# Side-chain swaps in a minibinder against a PTS sugar transporter subunit IIA

The target was PTS sugar transporter subunit IIA from Coriobacteriales, or possibly one domain of it: MSAKSNLFFEDTVFVCDRTTQEEVFTEIANKLSLKNYVAPAFLENIIEREKGYPTGMDMSIVDPELPSFAVPHTEVEFVHTRRIVPVKLTTPVEWHSMIDPSQTFPVSFLFMILNDDKEAQVGILAKIMDFVNALGTDRVKELFSMTDTKAIYQFLVDNFPAD

The starting design was a 63-residue minibinder: SLQDWLIEVAKRYPSMTEKELSEAIAEVERAYEEEDPKREYAVFYLYYVILLLKMRRELVRRQ

Predicted complex (target, then binder):
Amino acid sequence: MSAKSNLFFEDTVFVCDRTTQEEVFTEIANKLSLKNYVAPAFLENIIEREKGYPTGMDMSIVDPELPSFAVPHTEVEFVHTRRIVPVKLTTPVEWHSMIDPSQTFPVSFLFMILNDDKEAQVGILAKIMDFVNALGTDRVKELFSMTDTKAIYQFLVDNFPAD
Amino acid sequence: SLQDWLIEVAKRYPSMTEKELSEAIAEVERAYEEEDPKREYAVFYLYYVILLLKMRRELVRRQ
Repeated sequence: MSAKSNLFFEDTVFVCDRTTQEEVFTEIANKLSLKNYVAPAFLENIIEREKGYPTGMDMSIVDPELPSFAVPHTEVEFVHTRRIVPVKLTTPVEWHSMIDPSQTFPVSFLFMILNDDKEAQVGILAKIMDFVNALGTDRVKELFSMTDTKAIYQFLVDNFPAD
Repeated sequence: SLQDWLIEVAKRYPSMTEKELSEAIAEVERAYEEEDPKREYAVFYLYYVILLLKMRRELVRRQ
């Protein structure tokens, strides 16, 4: 039994064609619920949390060519597993900025966080940010342009920092 | 507020010099070190901002 776990799993890498935030959350939550990874209340709570505490990561502040993304998540009581759920959005969807919620920008990729351990949450967010920083602009663009779930999964397990 | 200050940094960010970025990083790092680790949202917010400023500083250094 290892204290360390892999955060990416092939059965929860998704490509989503929906064009609104609520439709994206609905589609992904339904898929996660069918697998018993989330509680019935997950969908309404992740929507509500995103409204109150937006998770849009505006990376244009760093480099105008660095793609922005989001890290939607909700409270541990609505989640039955611990993993990062990558979601490629085939059409960019507007997300509100974490820093300035009055601002929006298009994102084409999500790192949705499923977390069942309160003490792990800061660490998971930090790992995602460290990964994006280590990849740099060109490789983030490569990852966010992929539309094959197996390719996305393999890229992430090959490049995401181990701990 | 810290959020108001960070919004203003985000507006100035493309024009900041390496020295200004280093000064902003030091200020946010001080706030991060003093933050109650149980206030998870605040801790995340400060970490994110520190990382963005450091990434921008690295880009400026290469110019």

The site on the target was largely hydrophobic. It combined a stretch containing M57, M59, I61 and V62, a loop bearing M98 and I99, and a helical face presenting V122, L125, A126 and M129, with polar residues such as R49, H73 and D138 alongside. The binder met this surface mainly through its third helix, supported by its first.

Each candidate carried one swap in the parent sequence, meaning the best design up to that point, and was compared with it. Nothing was measured: all structures and effects on binding were computed, and are best read as plausible estimates.

## L52F

For the L52F variant, the predicted strength of binding shrank. Binder L52 had rested against target M59 and V62, whereas the phenylalanine variant could not be placed reliably. The ring may have been too bulky for that space.

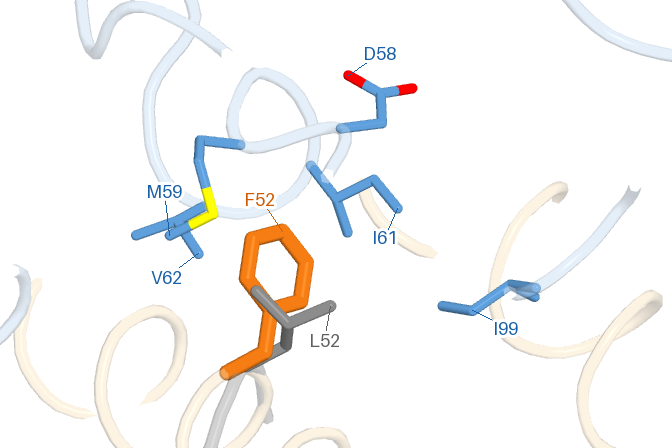
L52F laid onto the parent's pose, with the old side chain in gray, the new one in orange, and target residues including M59 and V62 in blue. In every panel, a dashed line is a polar contact in that particular model; a bond that most other predictions lack is treated as absent in the text.

## Y48D

As for Y48D, the binder ended up binding worse in the prediction. The tyrosine had lain among target M57, M98, I99 and M129 and hydrogen-bonded to the backbone of D58. With aspartate, no dependable binding arrangement emerged, plausibly because a short, charged side chain could neither fill this hydrophobic space nor tolerate burial.

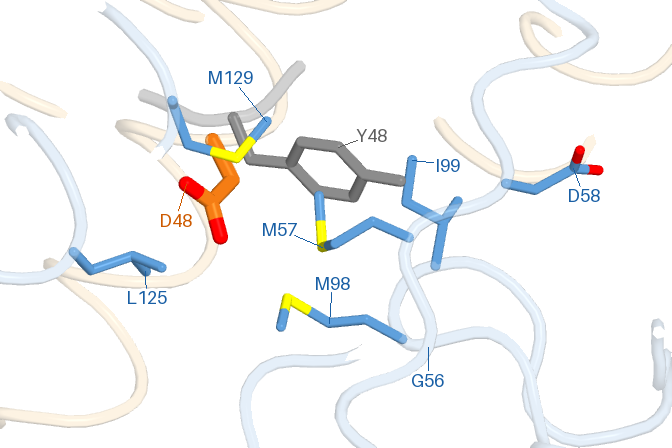
Y48D among target M57, D58, M98, I99 and M129.

## Y45M

The Y45M variant was expected to bind more tightly than the parent sequence, and the swap was carried forward. Methionine kept the contacts with target M98 and I99 but gave up the tyrosine's hydrogen bond to the I99 backbone. A flexible, nonpolar chain may have fitted this loop well enough to outweigh that loss.

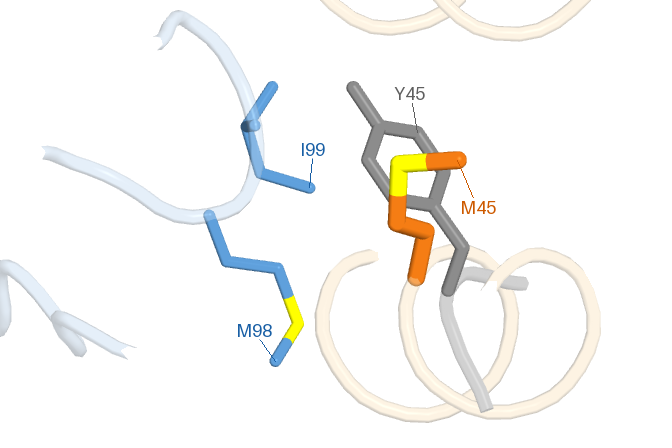
Y45M beside target M98 and I99.

## Q3A

With Q3A, the computed strength of binding persisted, and the parent sequence was retained. This first-helix glutamine had hydrogen-bonded to the backbone of target I99 and touched P101. Alanine made no lasting contact, which suggested that those interactions contributed little.

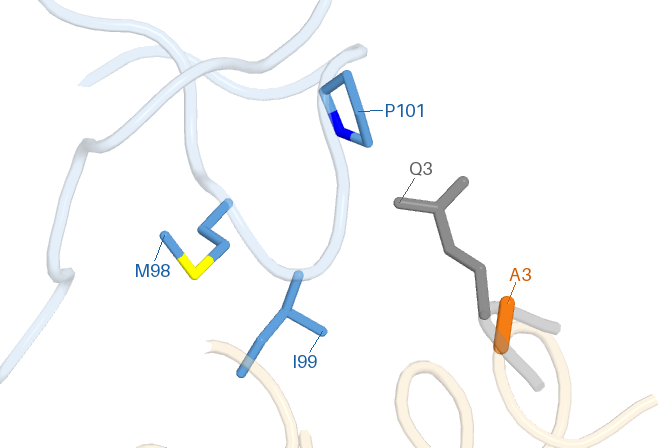
Q3A near target M98, I99 and P101.

## R56Q

After R56Q, the binder was predicted to bind about as well as before, and the swap was not kept. The third-helix arginine had only grazed target V62, and glutamine similarly brushed I61 and V62, so little appeared to depend on the charge.

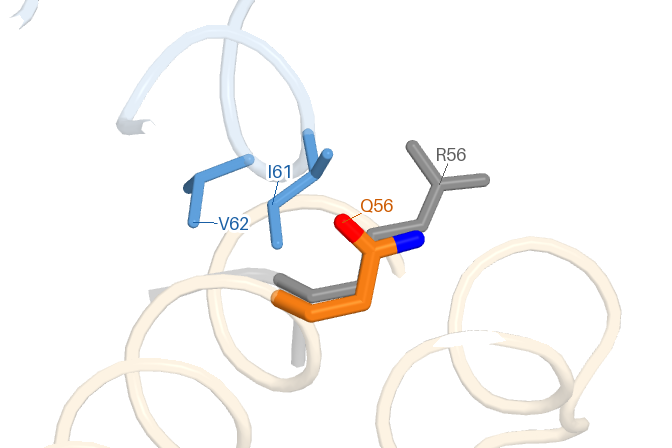
R56Q beside target I61 and V62.

## M55I

The M55I candidate was expected to hold the target more weakly than its parent. Isoleucine preserved contact with target V62 and N133 but lost M59. Although binder V43 gained contact with target V122, the longer, unbranched methionine seemed better able to reach across this patch.

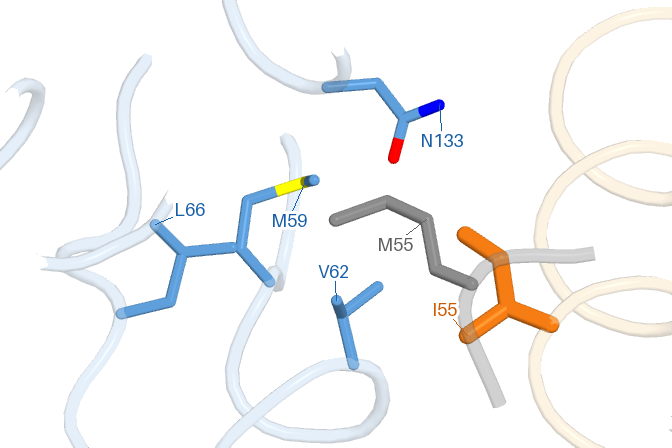
M55I with target M59, V62, L66 and N133.

## Y47L

For Y47L, the modelled strength of binding grew greatly, and this candidate became the parent sequence. Midway along the third helix, tyrosine had touched target A126 and hydrogen-bonded to D130; leucine instead lay against L125 and A126.

Elsewhere, binder E40 traded contact with target V122 for a salt bridge to target R49. Binder V43 and F44 gained target V122 and H73, respectively, while binder Y48 lost target M129. Removing the large, polar ring may have let the helix settle differently.

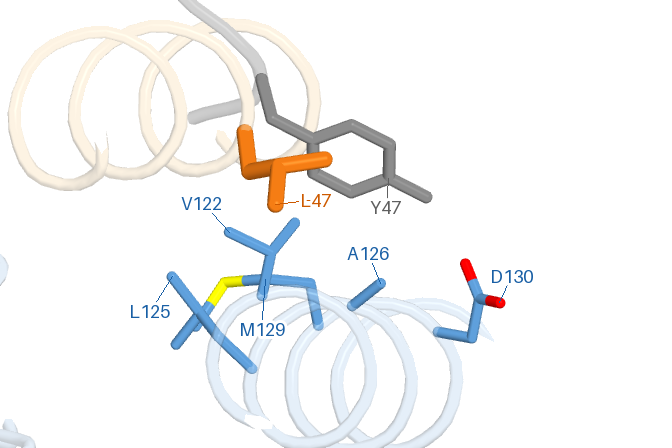
Y47L facing target L125, A126 and D130.

## L47F

As for L47F, predicted binding ended up about where it had been, and leucine stayed. Phenylalanine added target V122 to the existing contacts with L125 and A126. An aromatic ring was thus tolerated, hinting that the earlier tyrosine's hydroxyl had been the liability.

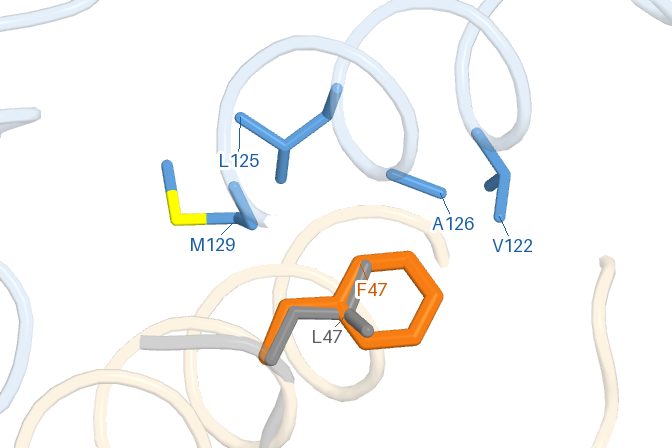
L47F facing target V122, L125 and A126.

## P37F

Weaker binding was expected of P37F than of the parent sequence. Proline, in the loop before the third helix, had scarcely reached target V122, whereas phenylalanine leaned on it. Binder E40 gained a hydrogen bond to target H73, but binder Y41 lost its hydrogen bonds to the backbone of target P54 and M98, along with its packing against M98. The proline may have helped position the start of the helix.

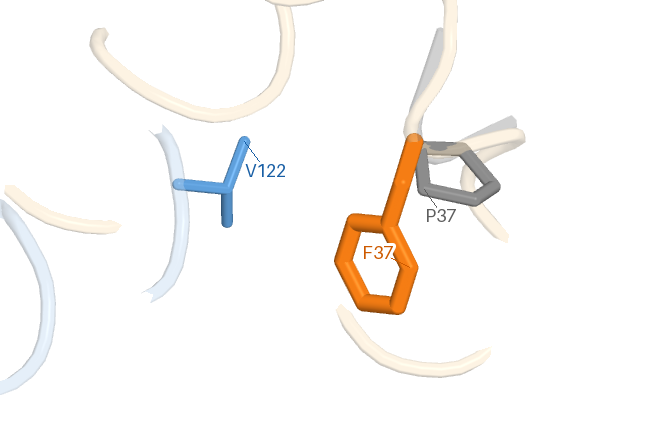
P37F near target V122.

## L47H

With L47H, the computed strength of binding fell. Histidine retained leucine's contacts with target L125 and A126 and added M129, so lost contact was not the explanation. Shielding a polar ring from water against this nonpolar face probably carried a cost.

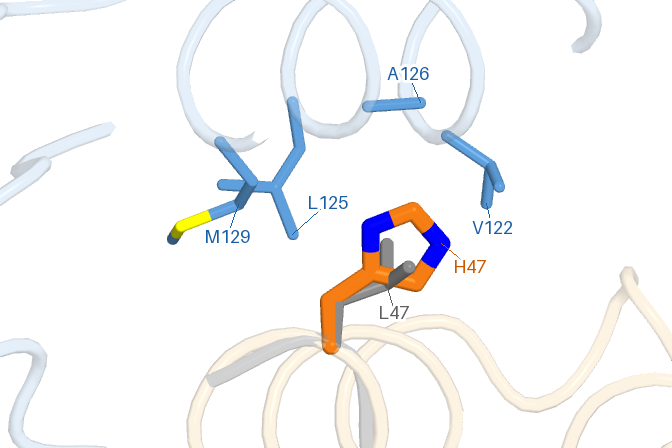
L47H facing target L125, A126 and M129.

## V43Y

The V43Y binder ended up with much the same predicted affinity, and the swap was set aside. Both side chains met target V122 from early in the third helix, and binder F44 gained target V71. The larger ring itself found no additional partner.

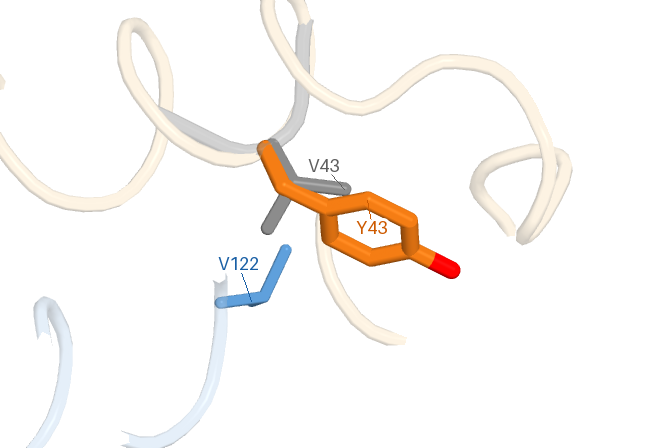
V43Y beside target V122.

## Y13V

The Y13V variant was expected to bind far more tightly than the parent sequence, which it replaced. In the first helix, tyrosine had contacted target I61 and V62 and hydrogen-bonded to their backbone; valine kept only a nonpolar contact with I61.

The gains lay in the third helix, where binder E40 hydrogen-bonded to target H73, binder R56 met target V62, and binder L59 met target D63. The smaller residue possibly allowed that helix to sit closer.

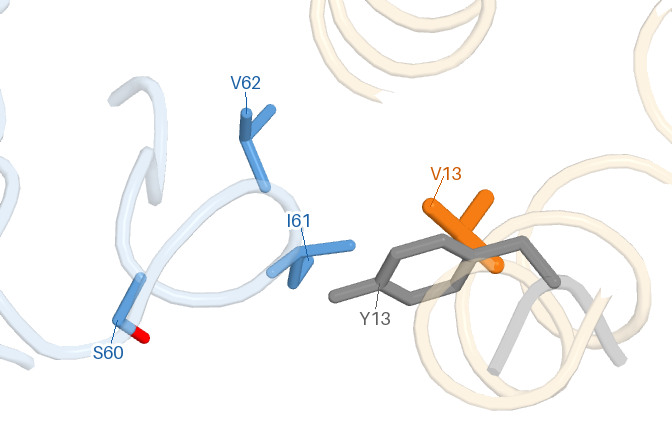
Y13V near target S60, I61 and V62.

## F44R

For F44R, the modelled strength of binding held steady, and phenylalanine was retained. Its ring had sat among target H73, M98, Q121, V122 and L125. Arginine lay along target Y53, H73, M98 and L125, hydrogen-bonding to H73 and the backbone of Y53 and P54, but it approached the like-charged target R49. Binder L47 also gained target M129, while binder M45 lost target M98. These gains and costs may have cancelled.

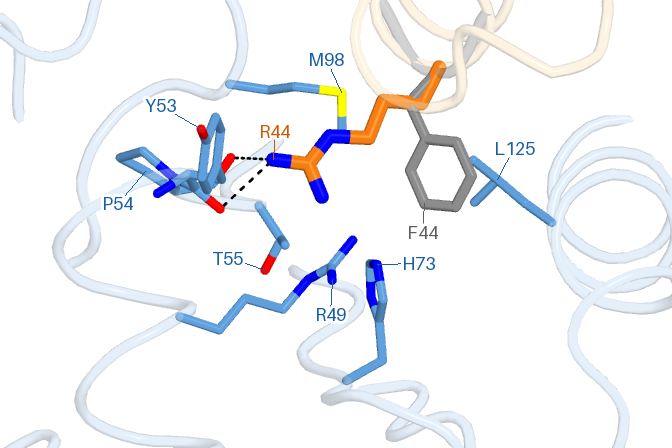
F44R among target R49, Y53, P54, H73, M98 and L125.

## R62S

As for R62S, the binder was computed to bind about as well as before, and the parent sequence stood. Serine gave up the salt bridge to target D138 and found no stable partner. So near the binder's C-terminus, that charge pair was perhaps too exposed to matter much.

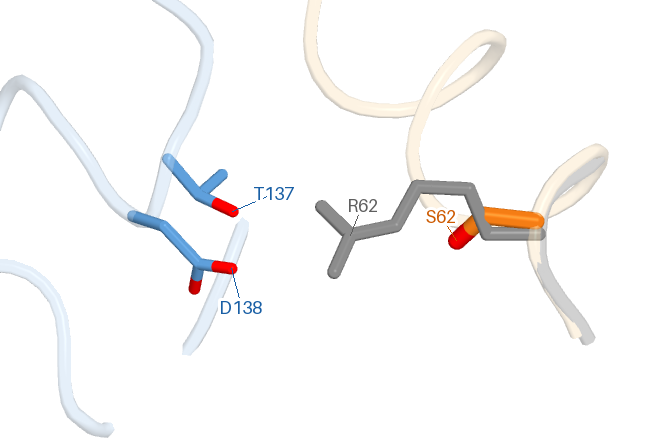
R62S near target T137 and D138.

## L47S

The L47S candidate was expected to bind about as tightly as its parent and was not adopted. Leucine's contacts with target L125 and A126 gave way to glancing ones with L125 and M129. Binder Q3 gained packing against target I99, and binder F44 lost target V122. The contacts did not readily explain this tolerance, but it suggested that removing tyrosine had mattered more than adding leucine.

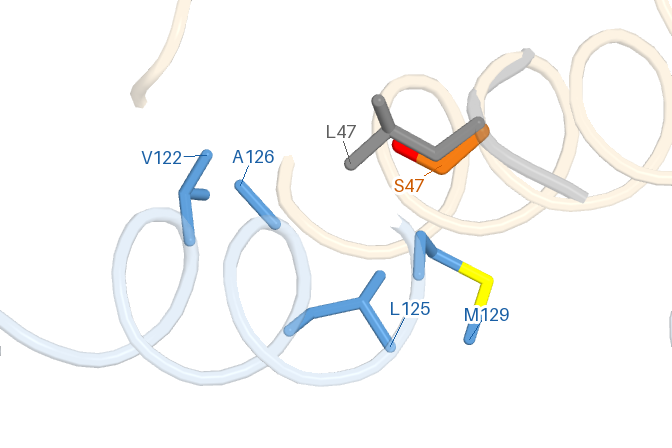
L47S facing target L125, A126 and M129.

## L47M

With L47M, predicted binding strength was essentially unchanged, so leucine remained. Methionine reached target V122 and M129 as well as L125 and A126, while binder K54 lost target N133. Broader contact here brought no evident advantage.

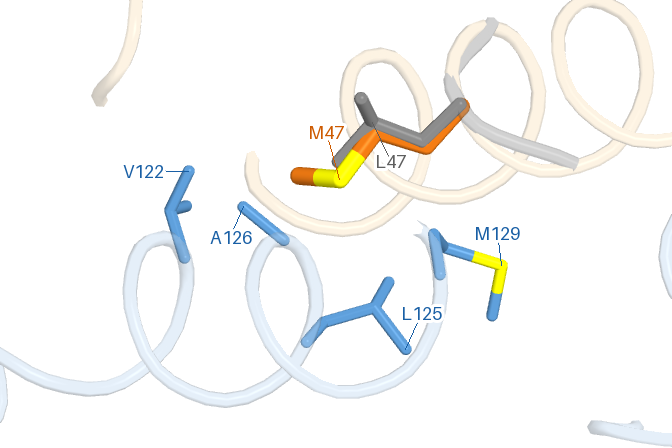
L47M facing target V122, L125, A126 and M129.

## E40Q

After E40Q, the binder ended up with similar modelled affinity, and glutamate was kept. Glutamine still touched target Q121, replaced the salt bridge to target R49 with a hydrogen bond, and lost the bond to target H73. A neutral polar group apparently sufficed at the start of the third helix.

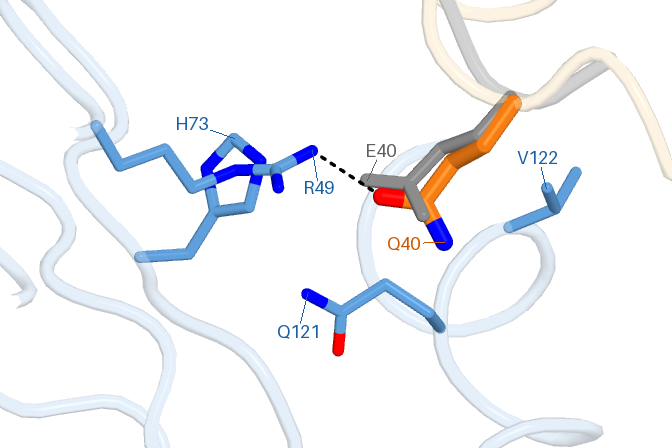
E40Q near target R49, H73 and Q121.

## The design with Y13V, Y45M and Y47L

The best design overall combined these three swaps and was predicted to bind far better than the start: SLQDWLIEVAKRVPSMTEKELSEAIAEVERAYEEEDPKREYAVFMLLYVILLLKMRRELVRRQ

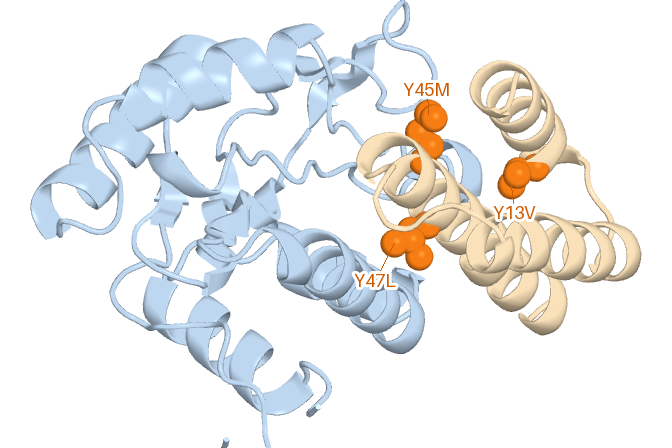
The final complex, with the target in pale blue, the binder in pale orange, and the side chains changed by Y13V, Y45M and Y47L as orange spheres.

## What the target asked of a binder

The predictions favored an interface carried by the binder's third helix, with Y48 between target M57, M98 and I99, L52 against target I61 and V62, and a long, unbranched M55 reaching target M59. They also favored methionine at binder position 45, compact valine at 13 and proline at 37, although each of these six positions was compared with just one alternative. Position 47 accepted leucine, phenylalanine, methionine or serine. Binder positions 3, 40, 43, 44, 56 and 62 each tolerated the swap tried.

The choices to avoid in the binder, by these predictions, were the polar rings of tyrosine and histidine at 47, tyrosine at 13 or 45, aspartate at 48, phenylalanine at 37 or 52, and isoleucine at 55. Every predicted improvement replaced a hydrogen-bonded tyrosine with a smaller nonpolar residue, so a comfortable fit around the central Y48 appeared to matter more than additional polar bonds.